# Side-chain swaps in a minibinder against a cold-shock protein

The target is a cold-shock protein from Hyphomicrobiales.

Target sequence: MNYAVASEEHDSAKAPGFPMPCGERVAGRIKWYDLVRGYGFVTISGRNVDAMLHGNVVPDSISFDSLLPGVTLDCEVMGTNRGLRVARIHSLDASTAEPEEQRAVSPMFPAMLKFFKWEKGFGFFFDPQGGDDIFIHYETLARCGIDHVLENQTWLIATIKTPKGQHVVNIAQYGP

Starting binder sequence: SEDFYISEWEVFRMVEMVLDYMAESGDKSVDEVSTSTIYNIVSFVFADRGVSEEELERIVEKVKEELQ

Folding the sequences together gives this model.
């Protein structure tokens, strides 16, 4: 499944104190943000649901590089036909970021699939830089609309790399 | 040894995933498998469950132990 971004204009909800169908002020925690595609997801505290975060709502005072996994947002979210979306960011707390090493989504790069076990839903890519193999889960393939892969086939992938390992967060066809 | 709940079958699932990796990589012993590979498998199985890095590292060691 491709990441289709729902784009809707909504009146922002402002005042707490009565339930409005417009935006709601919440605390969220960044799950990931893709610098190449300009969007990501925020997990809403207390509800265990995700809201899409598009770069268009990030104020100039916040660097896109600071949108790291684990960072806490004070934000407004609103419902759309396609799910929840962040409508506005009031503030960011970087002190809650994942452990001391920054995690950032890579640009898309070509990599060769080592194997994928459909019956178990996981596989690995060779790291073209010669590092440890790069993990991929079936859910990433499904989210990106891919229902067939072959061993030793080359794909464009984007990854998150930490000192503990590297895994695929986005994948697309390589070449024509 | 467990500060949080892990089922026996979750451990077996991760062990099987590491064995599959070893077969595909030509590894004969878990000692040949990088810790980052095992960590990837463990962390993805427990993604979004609020498991600390220290707990994930303990699970990695448990999976390695089962593969001895």
């Amino acid at each position: 499944m491709n990441y289709a971004v729902a784009s809707e204009e909504h009146d922002s909800a402002k005042a707490p104190g009565f339930p409005m169908p417009c935006g709601e002020r919440v605390a969220g925690r960044i799950k990931w943000y893709d610098l190449v595609r300009g969007y990501g997801f925020v997990t809403i505290s207390g509800r265990n649901v995700d809201a899409m975060l598009h770069g268009n709502v990030v104020p100039d005072s916040i660097s896109f590089d600071s949108l790291l996994p684990g960072v806490t947002l004070d934000c407004e979210v609103m419902g759309t036909n396609r799910g929840l979306r962040v409508a506005r960011i009031h503030s960011l707390d970087a002190s809650t970021a994942e452990p001391e090493e920054q995690r950032a989504v890579s640009p898309m790069f070509p990599a060769m699939l080592k194997f994928f076990k459909w019956e178990k839903g996981f596989g690995f890519f060779f790291d073209p830089q010669g590092g440890d193999d790069i993990f991929i889960h079936y859910e990433t393939l499904a989210r990106c609309g891919i229902d067939h892969v072959l061993e030793n086939q080359t794909w464009l992938i984007a990854t998150i790399k930490t000192p503990k390992g590297q895994h695929v967060v986005n994948i697309a066809q390589y070449g024509p | 040894s467990e500060d949080f709940y892990i089922s026996e079958w979750e451990v077996f699932r991760m062990v099987e995933m590491v064995l599959d990796y070893m077969a595909e990589s030509g590894d004969k012993s878990v000692d040949e498998v990088s810790t980052s590979t095992i960590y990837n498998i463990v962390s993805f199985v427990f993604a979004d469950r609020g498991v600390s890095e220290e707990e994930l590292e303990r699970i990695v060691e448990k999976v390695k132990e089962e593969l001895q």

All structures and binding changes described here are computational predictions, not experimental observations.

## Helix 2 and its neighbouring loops

With Y39F, predicted binding comes out stronger than for the starting design. Binder residue 39, in helix 2, lies against target Lys164 as either tyrosine or phenylalanine. The swap removes only a hydroxyl, which suggests that a plain ring suits the lysine's aliphatic stem better, although the contacts show no clear cause. This design becomes the reference, the best so far and the basis for further swaps.

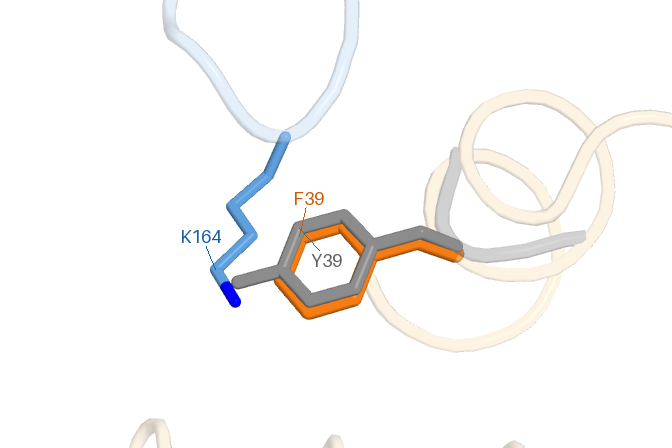
Y39F beside target Lys164, with the old side chain in gray, the new one in orange and target residues in blue. These views use one predicted model apiece and draw its polar contacts as dashes; the text follows the consensus of the predictions, so the two can differ.

Upon A47R/R49Q/E65R, the complex is predicted to form more readily. None of the three original residues has a steady target contact. In the loop after helix 2, binder Arg47 now rests on target Arg37 and forms a salt bridge with target Glu139, while binder Gln49 hydrogen-bonds to target Arg82. Arg65, in binder helix 3, makes no lasting contact. The pose shifts, and binder Phe4 also meets target Arg82. The new polar pairings plausibly help, but their shares cannot be separated. All three swaps enter the reference.

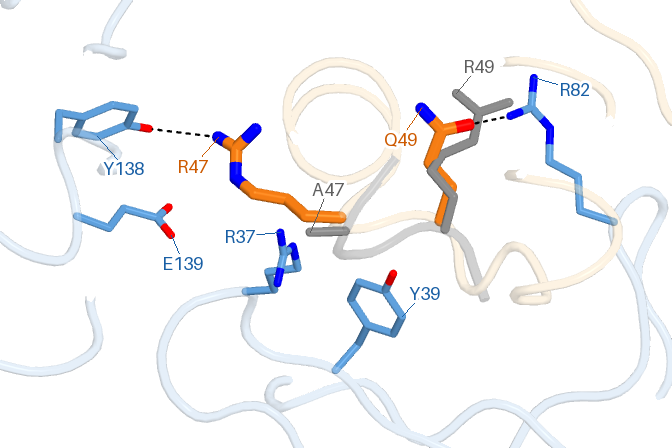
A47R/R49Q with target Arg37, Tyr39, Arg82, Tyr138 and Glu139, the old binder superposed on the new pose.

F4Y/S43A/S52T greatly weakens predicted affinity. Near the binder's N-terminus, Tyr4 loses the contact that phenylalanine has with target Arg82, and in helix 2, Ala43 loses the serine's contact with target Arg37. Binder loop residue 52 only grazes target Phe41 in either form. Binder Glu53 gains a salt bridge with target Lys164 in the altered pose, but this apparently does not compensate. The reference is unchanged.

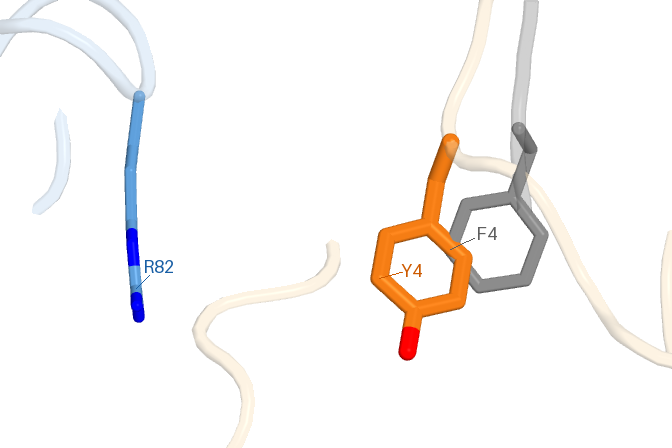
F4Y shown with target Arg82.

With E57D, modelled binding comes out weaker than for the reference, and the swap is dropped. In binder helix 3, Glu57 both packs against target Lys164 and pairs with its charge. Aspartate, one methylene shorter, keeps only the salt bridge. The pose also moves, separating binder Phe4 from target Arg82 and binder Arg47 from target Arg37. Reach therefore seems to matter here as well as charge.

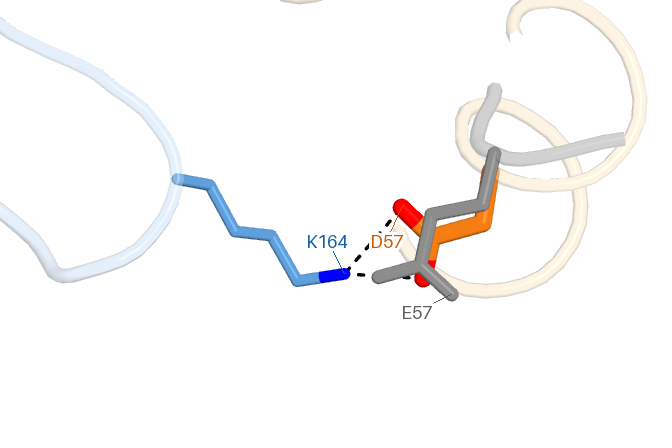
E57D beside target Lys164.

Upon S34D/F44V/F46Y/E57Q, the complex is predicted to form far less readily, and no reliable pose emerges. In the reference, Phe44 of binder helix 2 covers target Phe135 and His137, an area that valine would struggle to fill. Gln57 gives up the charge that pairs with target Lys164, and Asp34 puts an acid in the binder loop beside target Asp132. Binder Phe46 only brushes target Tyr39 and Arg82. Several causes are thus possible, and the set is discarded.

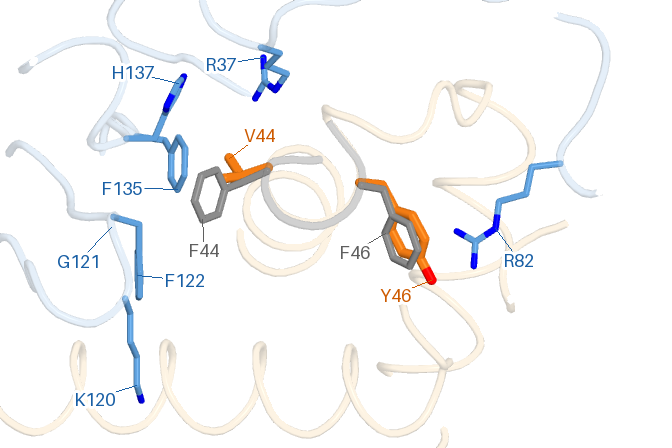
F44V/F46Y superposed on the reference pose, with target Arg37, Arg82, Lys120, Gly121, Phe122, Phe135 and His137.

## Helix 1 and the flanks of helix 2

M17T/S43P/D48N sharply reduces predicted affinity and leaves the binder's placement uncertain. Met17 of binder helix 1 normally lies on target Phe122, which the short, polar threonine may not reach. Proline could distort helix 2 where binder Ser43 meets target Arg37. Binder loop residue Asp48 has only glancing contacts, with target Arg37, Tyr39 and His54. No single swap can be blamed, and none is kept.

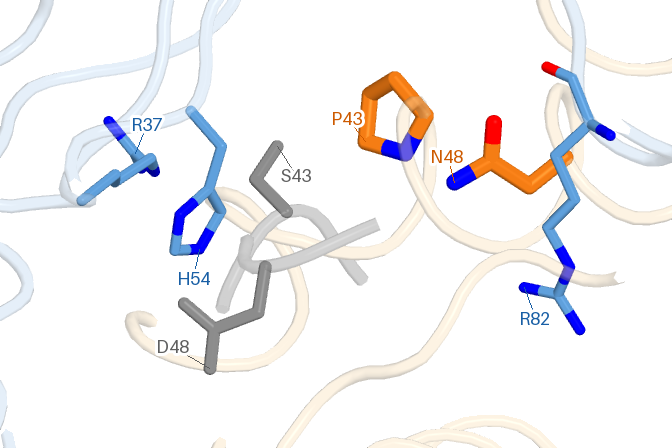
D48N/S43P superposed on the reference pose, with target Arg37, His54 and Arg82.

With E8A/M14I/V15L/S34P, predicted binding comes out stronger than for the reference. The three swaps in helix 1 have no steady target contact before or after, so any effect may act through the binder's own fold. Just ahead of helix 2, binder Pro34 packs against target Asp132, which serine scarcely reaches, and its ring may also stiffen the loop. Binder Glu53 gains a salt bridge with target Lys31. The four swaps are carried forward together, with the credit unassigned.

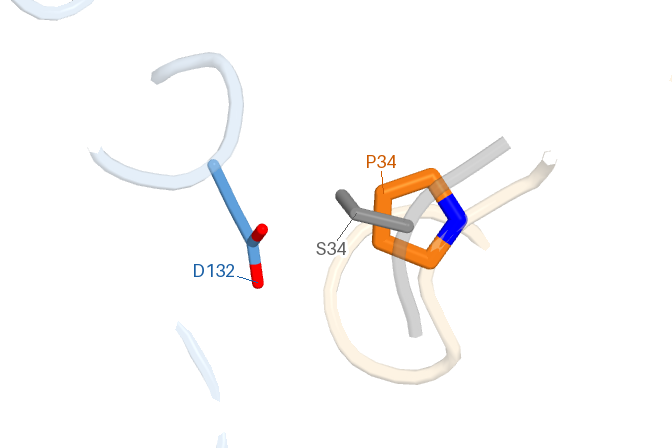
S34P beside target Asp132.

Upon E24K/T35D, the complex is expected to form much less readily, with no dependable pose. Glu24 of binder helix 1 lies against target Phe115 and Lys117 and forms a salt bridge with the latter, although target Glu151 is also near. Lysine reverses the charge of the binder's side of that pair. Binder Thr35, in helix 2, has no steady target contact to lose. The reference stands.

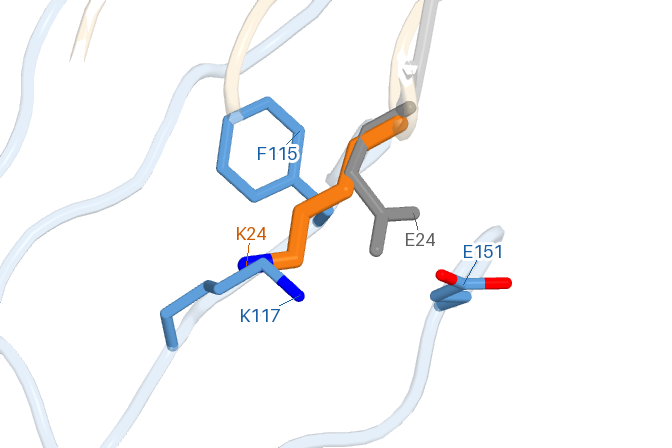
E24K superposed on the reference pose, with target Phe115, Lys117 and Glu151.

Y21E/G50N greatly lowers predicted affinity, and the binder again cannot be placed with confidence. Tyr21 of binder helix 1 rests on target Phe115 and Phe124 and both packs against and hydrogen-bonds to target Asp133. Glutamate would remove the ring and bring a negative charge toward that aspartate. This seems the likelier cause, but binder Gly50, which skims target Met52 and Arg82, may supply loop flexibility that asparagine lacks. Both swaps are dropped.

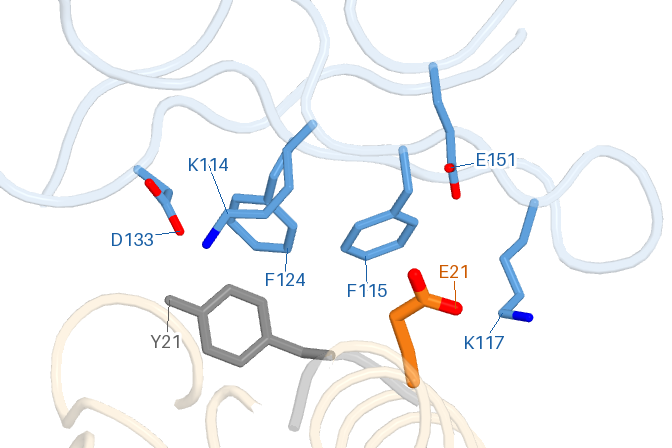
Y21E superposed on the reference pose, with target Lys114, Phe115, Lys117, Phe124, Asp133 and Glu151.

With E24K alone, predicted binding comes out far weaker than for the reference, again without a reliable pose. The charge reversal is thus sufficient for a large loss, without T35D. Pairing with target Lys117 appears to be worth more than relief from the like charge of target Glu151, and binder Glu24 stays.

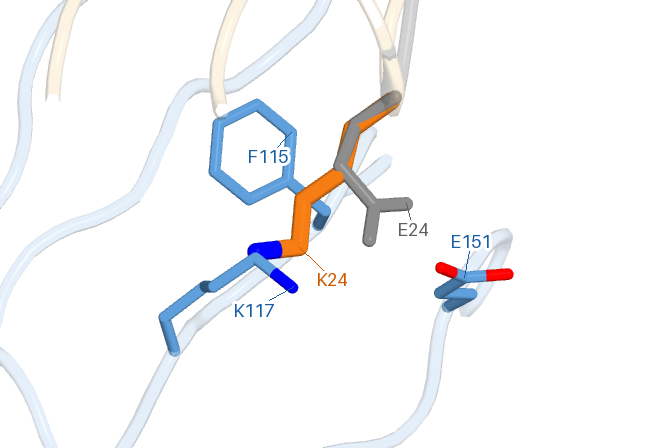
E24K superposed on the reference pose, beside target Phe115, Lys117 and Glu151.

## The target's aromatic surface and its rim

Upon F4Y/F39L, the complex is predicted to form less readily. Binder Tyr4 once more lacks the contact with target Arg82. Binder Leu39 still lies against target Lys164, as phenylalanine does, but binder Glu57 no longer packs on that lysine. Either swap could be responsible, and the reference keeps both phenylalanines.

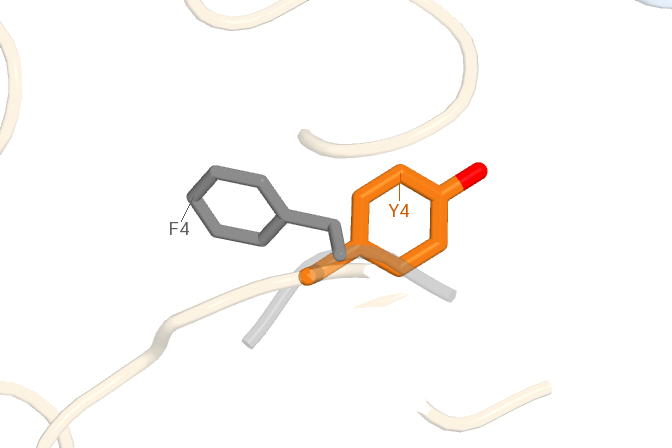
F4Y with the old binder superposed on the new pose and no target residue near enough to be drawn.

T37A/N40M improves predicted affinity. Both positions are in binder helix 2, where Ala37 keeps the threonine's contact with target Phe124. Asn40 touches target Phe135 and hydrogen-bonds to the backbone of target Gln166; methionine gives up that bond but spreads across target Phe135, Gly165 and His167. As the pose adjusts, binder Ile41 reaches target Phe122. Broader nonpolar packing plausibly outweighs the losses, which include binder Phe4 on target Arg82, the salt bridge from binder Glu53 to target Lys31, and the packing of binder Glu57 on target Lys164. The pair joins the reference.

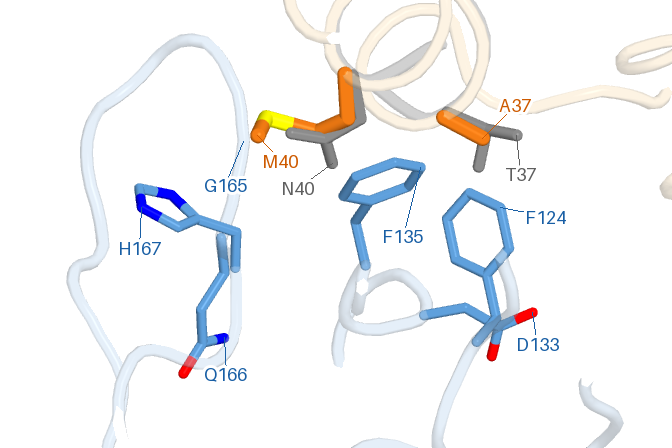
N40M/T37A with target Phe124, Asp133, Phe135, Gly165, Gln166 and His167.

With E24W/S25W/M40N, modelled binding comes out far weaker than for the reference. In a shifted pose, binder Trp24 makes no steady contact, forfeiting the glutamate's interactions with target Phe115 and Lys117. Its neighbour Trp25 only grazes target Lys114, to which serine hydrogen-bonds. Binder Asn40 retains target Phe135 but loses Gly165 and His167. Each swap removes an interaction, so all may contribute, and none is retained.

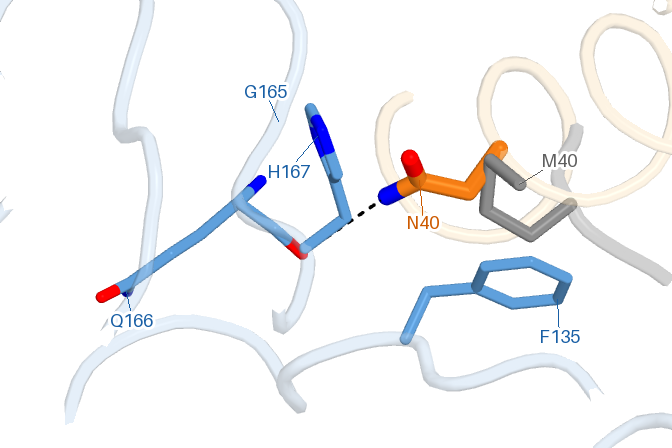
M40N with target Phe135, Gly165, Gln166 and His167.

Upon F44L/R47A, the complex is predicted to form less readily. Binder Leu44 still touches target Phe135 and His137 but not Tyr138, which the phenylalanine reaches in the current reference. Binder Ala47 settles on target Tyr39 and cannot replace the arginine's salt bridge with target Glu139. The pose changes, pairing binder Glu10 with target Arg82 and restoring the packing of binder Glu57 on target Lys164, yet these gains seem insufficient. The reference is kept.

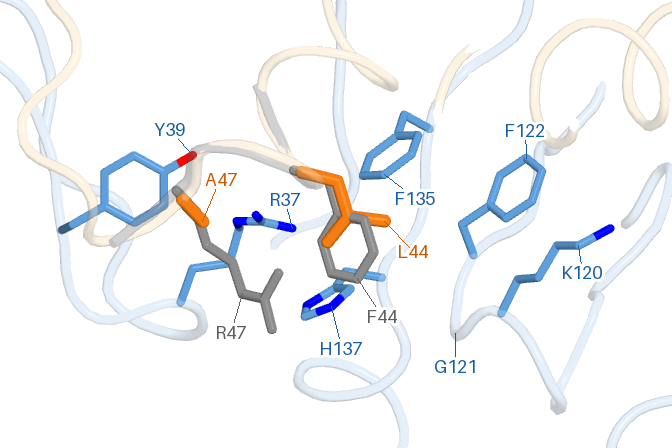
F44L/R47A with target Arg37, Tyr39, Lys120, Gly121, Phe122, Phe135 and His137, the old binder superposed on the new pose.

E24K/P34K/M40W/F44Y greatly weakens predicted affinity, despite new contacts in a shifted pose. Binder Lys24 trades target Lys117 for a salt bridge with target Glu151, and binder Lys34 adds one with target Asp132. Binder Trp40 keeps the methionine's partners and hydrogen-bonds to the backbone of target Lys164. Binder Tyr44 loses target Tyr138 but gains Phe122 and a hydrogen bond to the backbone of Gly121. These contacts do not explain so large a loss. E24K is a suspect because it is damaging alone, so the other swaps cannot be judged individually. The set is discarded.

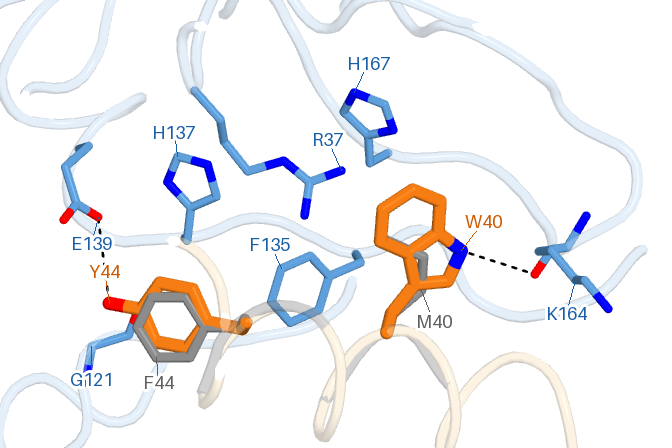
F44Y/M40W with target Arg37, Gly121, Phe135, His137, Glu139, Lys164 and His167, the old binder superposed on the new pose.

## The interface as a whole

The best design is the reference established by T37A/N40M, which also carries Y39F, A47R/R49Q/E65R and E8A/M14I/V15L/S34P. It is predicted to bind far better than the starting design, with a confidently modelled interface.

Its sequence is: SEDFYISAWEVFRILEMVLDYMAESGDKSVDEVPTSAIFMIVSFVFRDQGVSEEELERIVEKVKRELQ

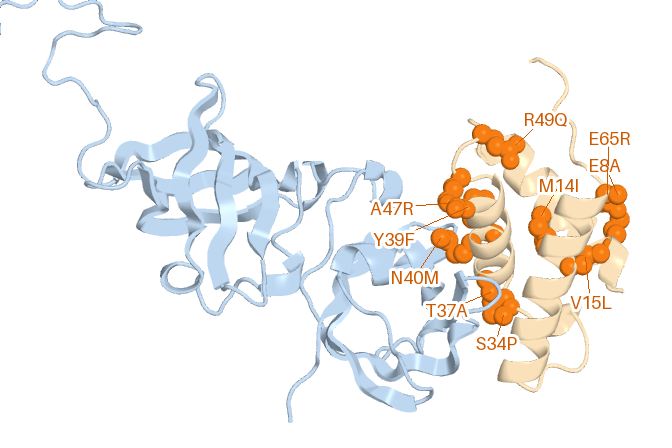
The final complex, with the target in pale blue, the binder in pale orange and side chains that differ from the start as orange spheres.

The predictions favor a binder that covers the target's exposed aromatic residues with nonpolar side chains. From binder helix 1, Met17 meets target Phe122, and Tyr21 spans target Phe115 and Phe124 while hydrogen-bonding to Asp133. From helix 2, the small Ala37 meets target Phe124, Ile41 bridges target Phe122 and Phe124, and the flexible Met40 and aromatic Phe44 cover target Phe135 and the adjacent histidines. Most of these preferences rest on grouped swaps or on contacts alone.

Around this core, the favored binder pairs Asp20 with target Lys120, Glu24 with target Lys117, and Arg47 with target Glu139. Small binder residues serve the edge, with Ser25 at target Lys114 and Pro34 and Ser36 at target Asp132. The best-isolated preferences are for phenylalanine over tyrosine at binder position 39 and glutamate over aspartate at 57, both against target Lys164, and for glutamate over lysine at 24. More tentatively, the predictions argue against tyrosine at binder position 4, proline within helix 2, and smaller or more polar replacements at 17, 21 and 44. Extra salt bridges and hydrogen bonds do not in themselves ensure better predicted binding.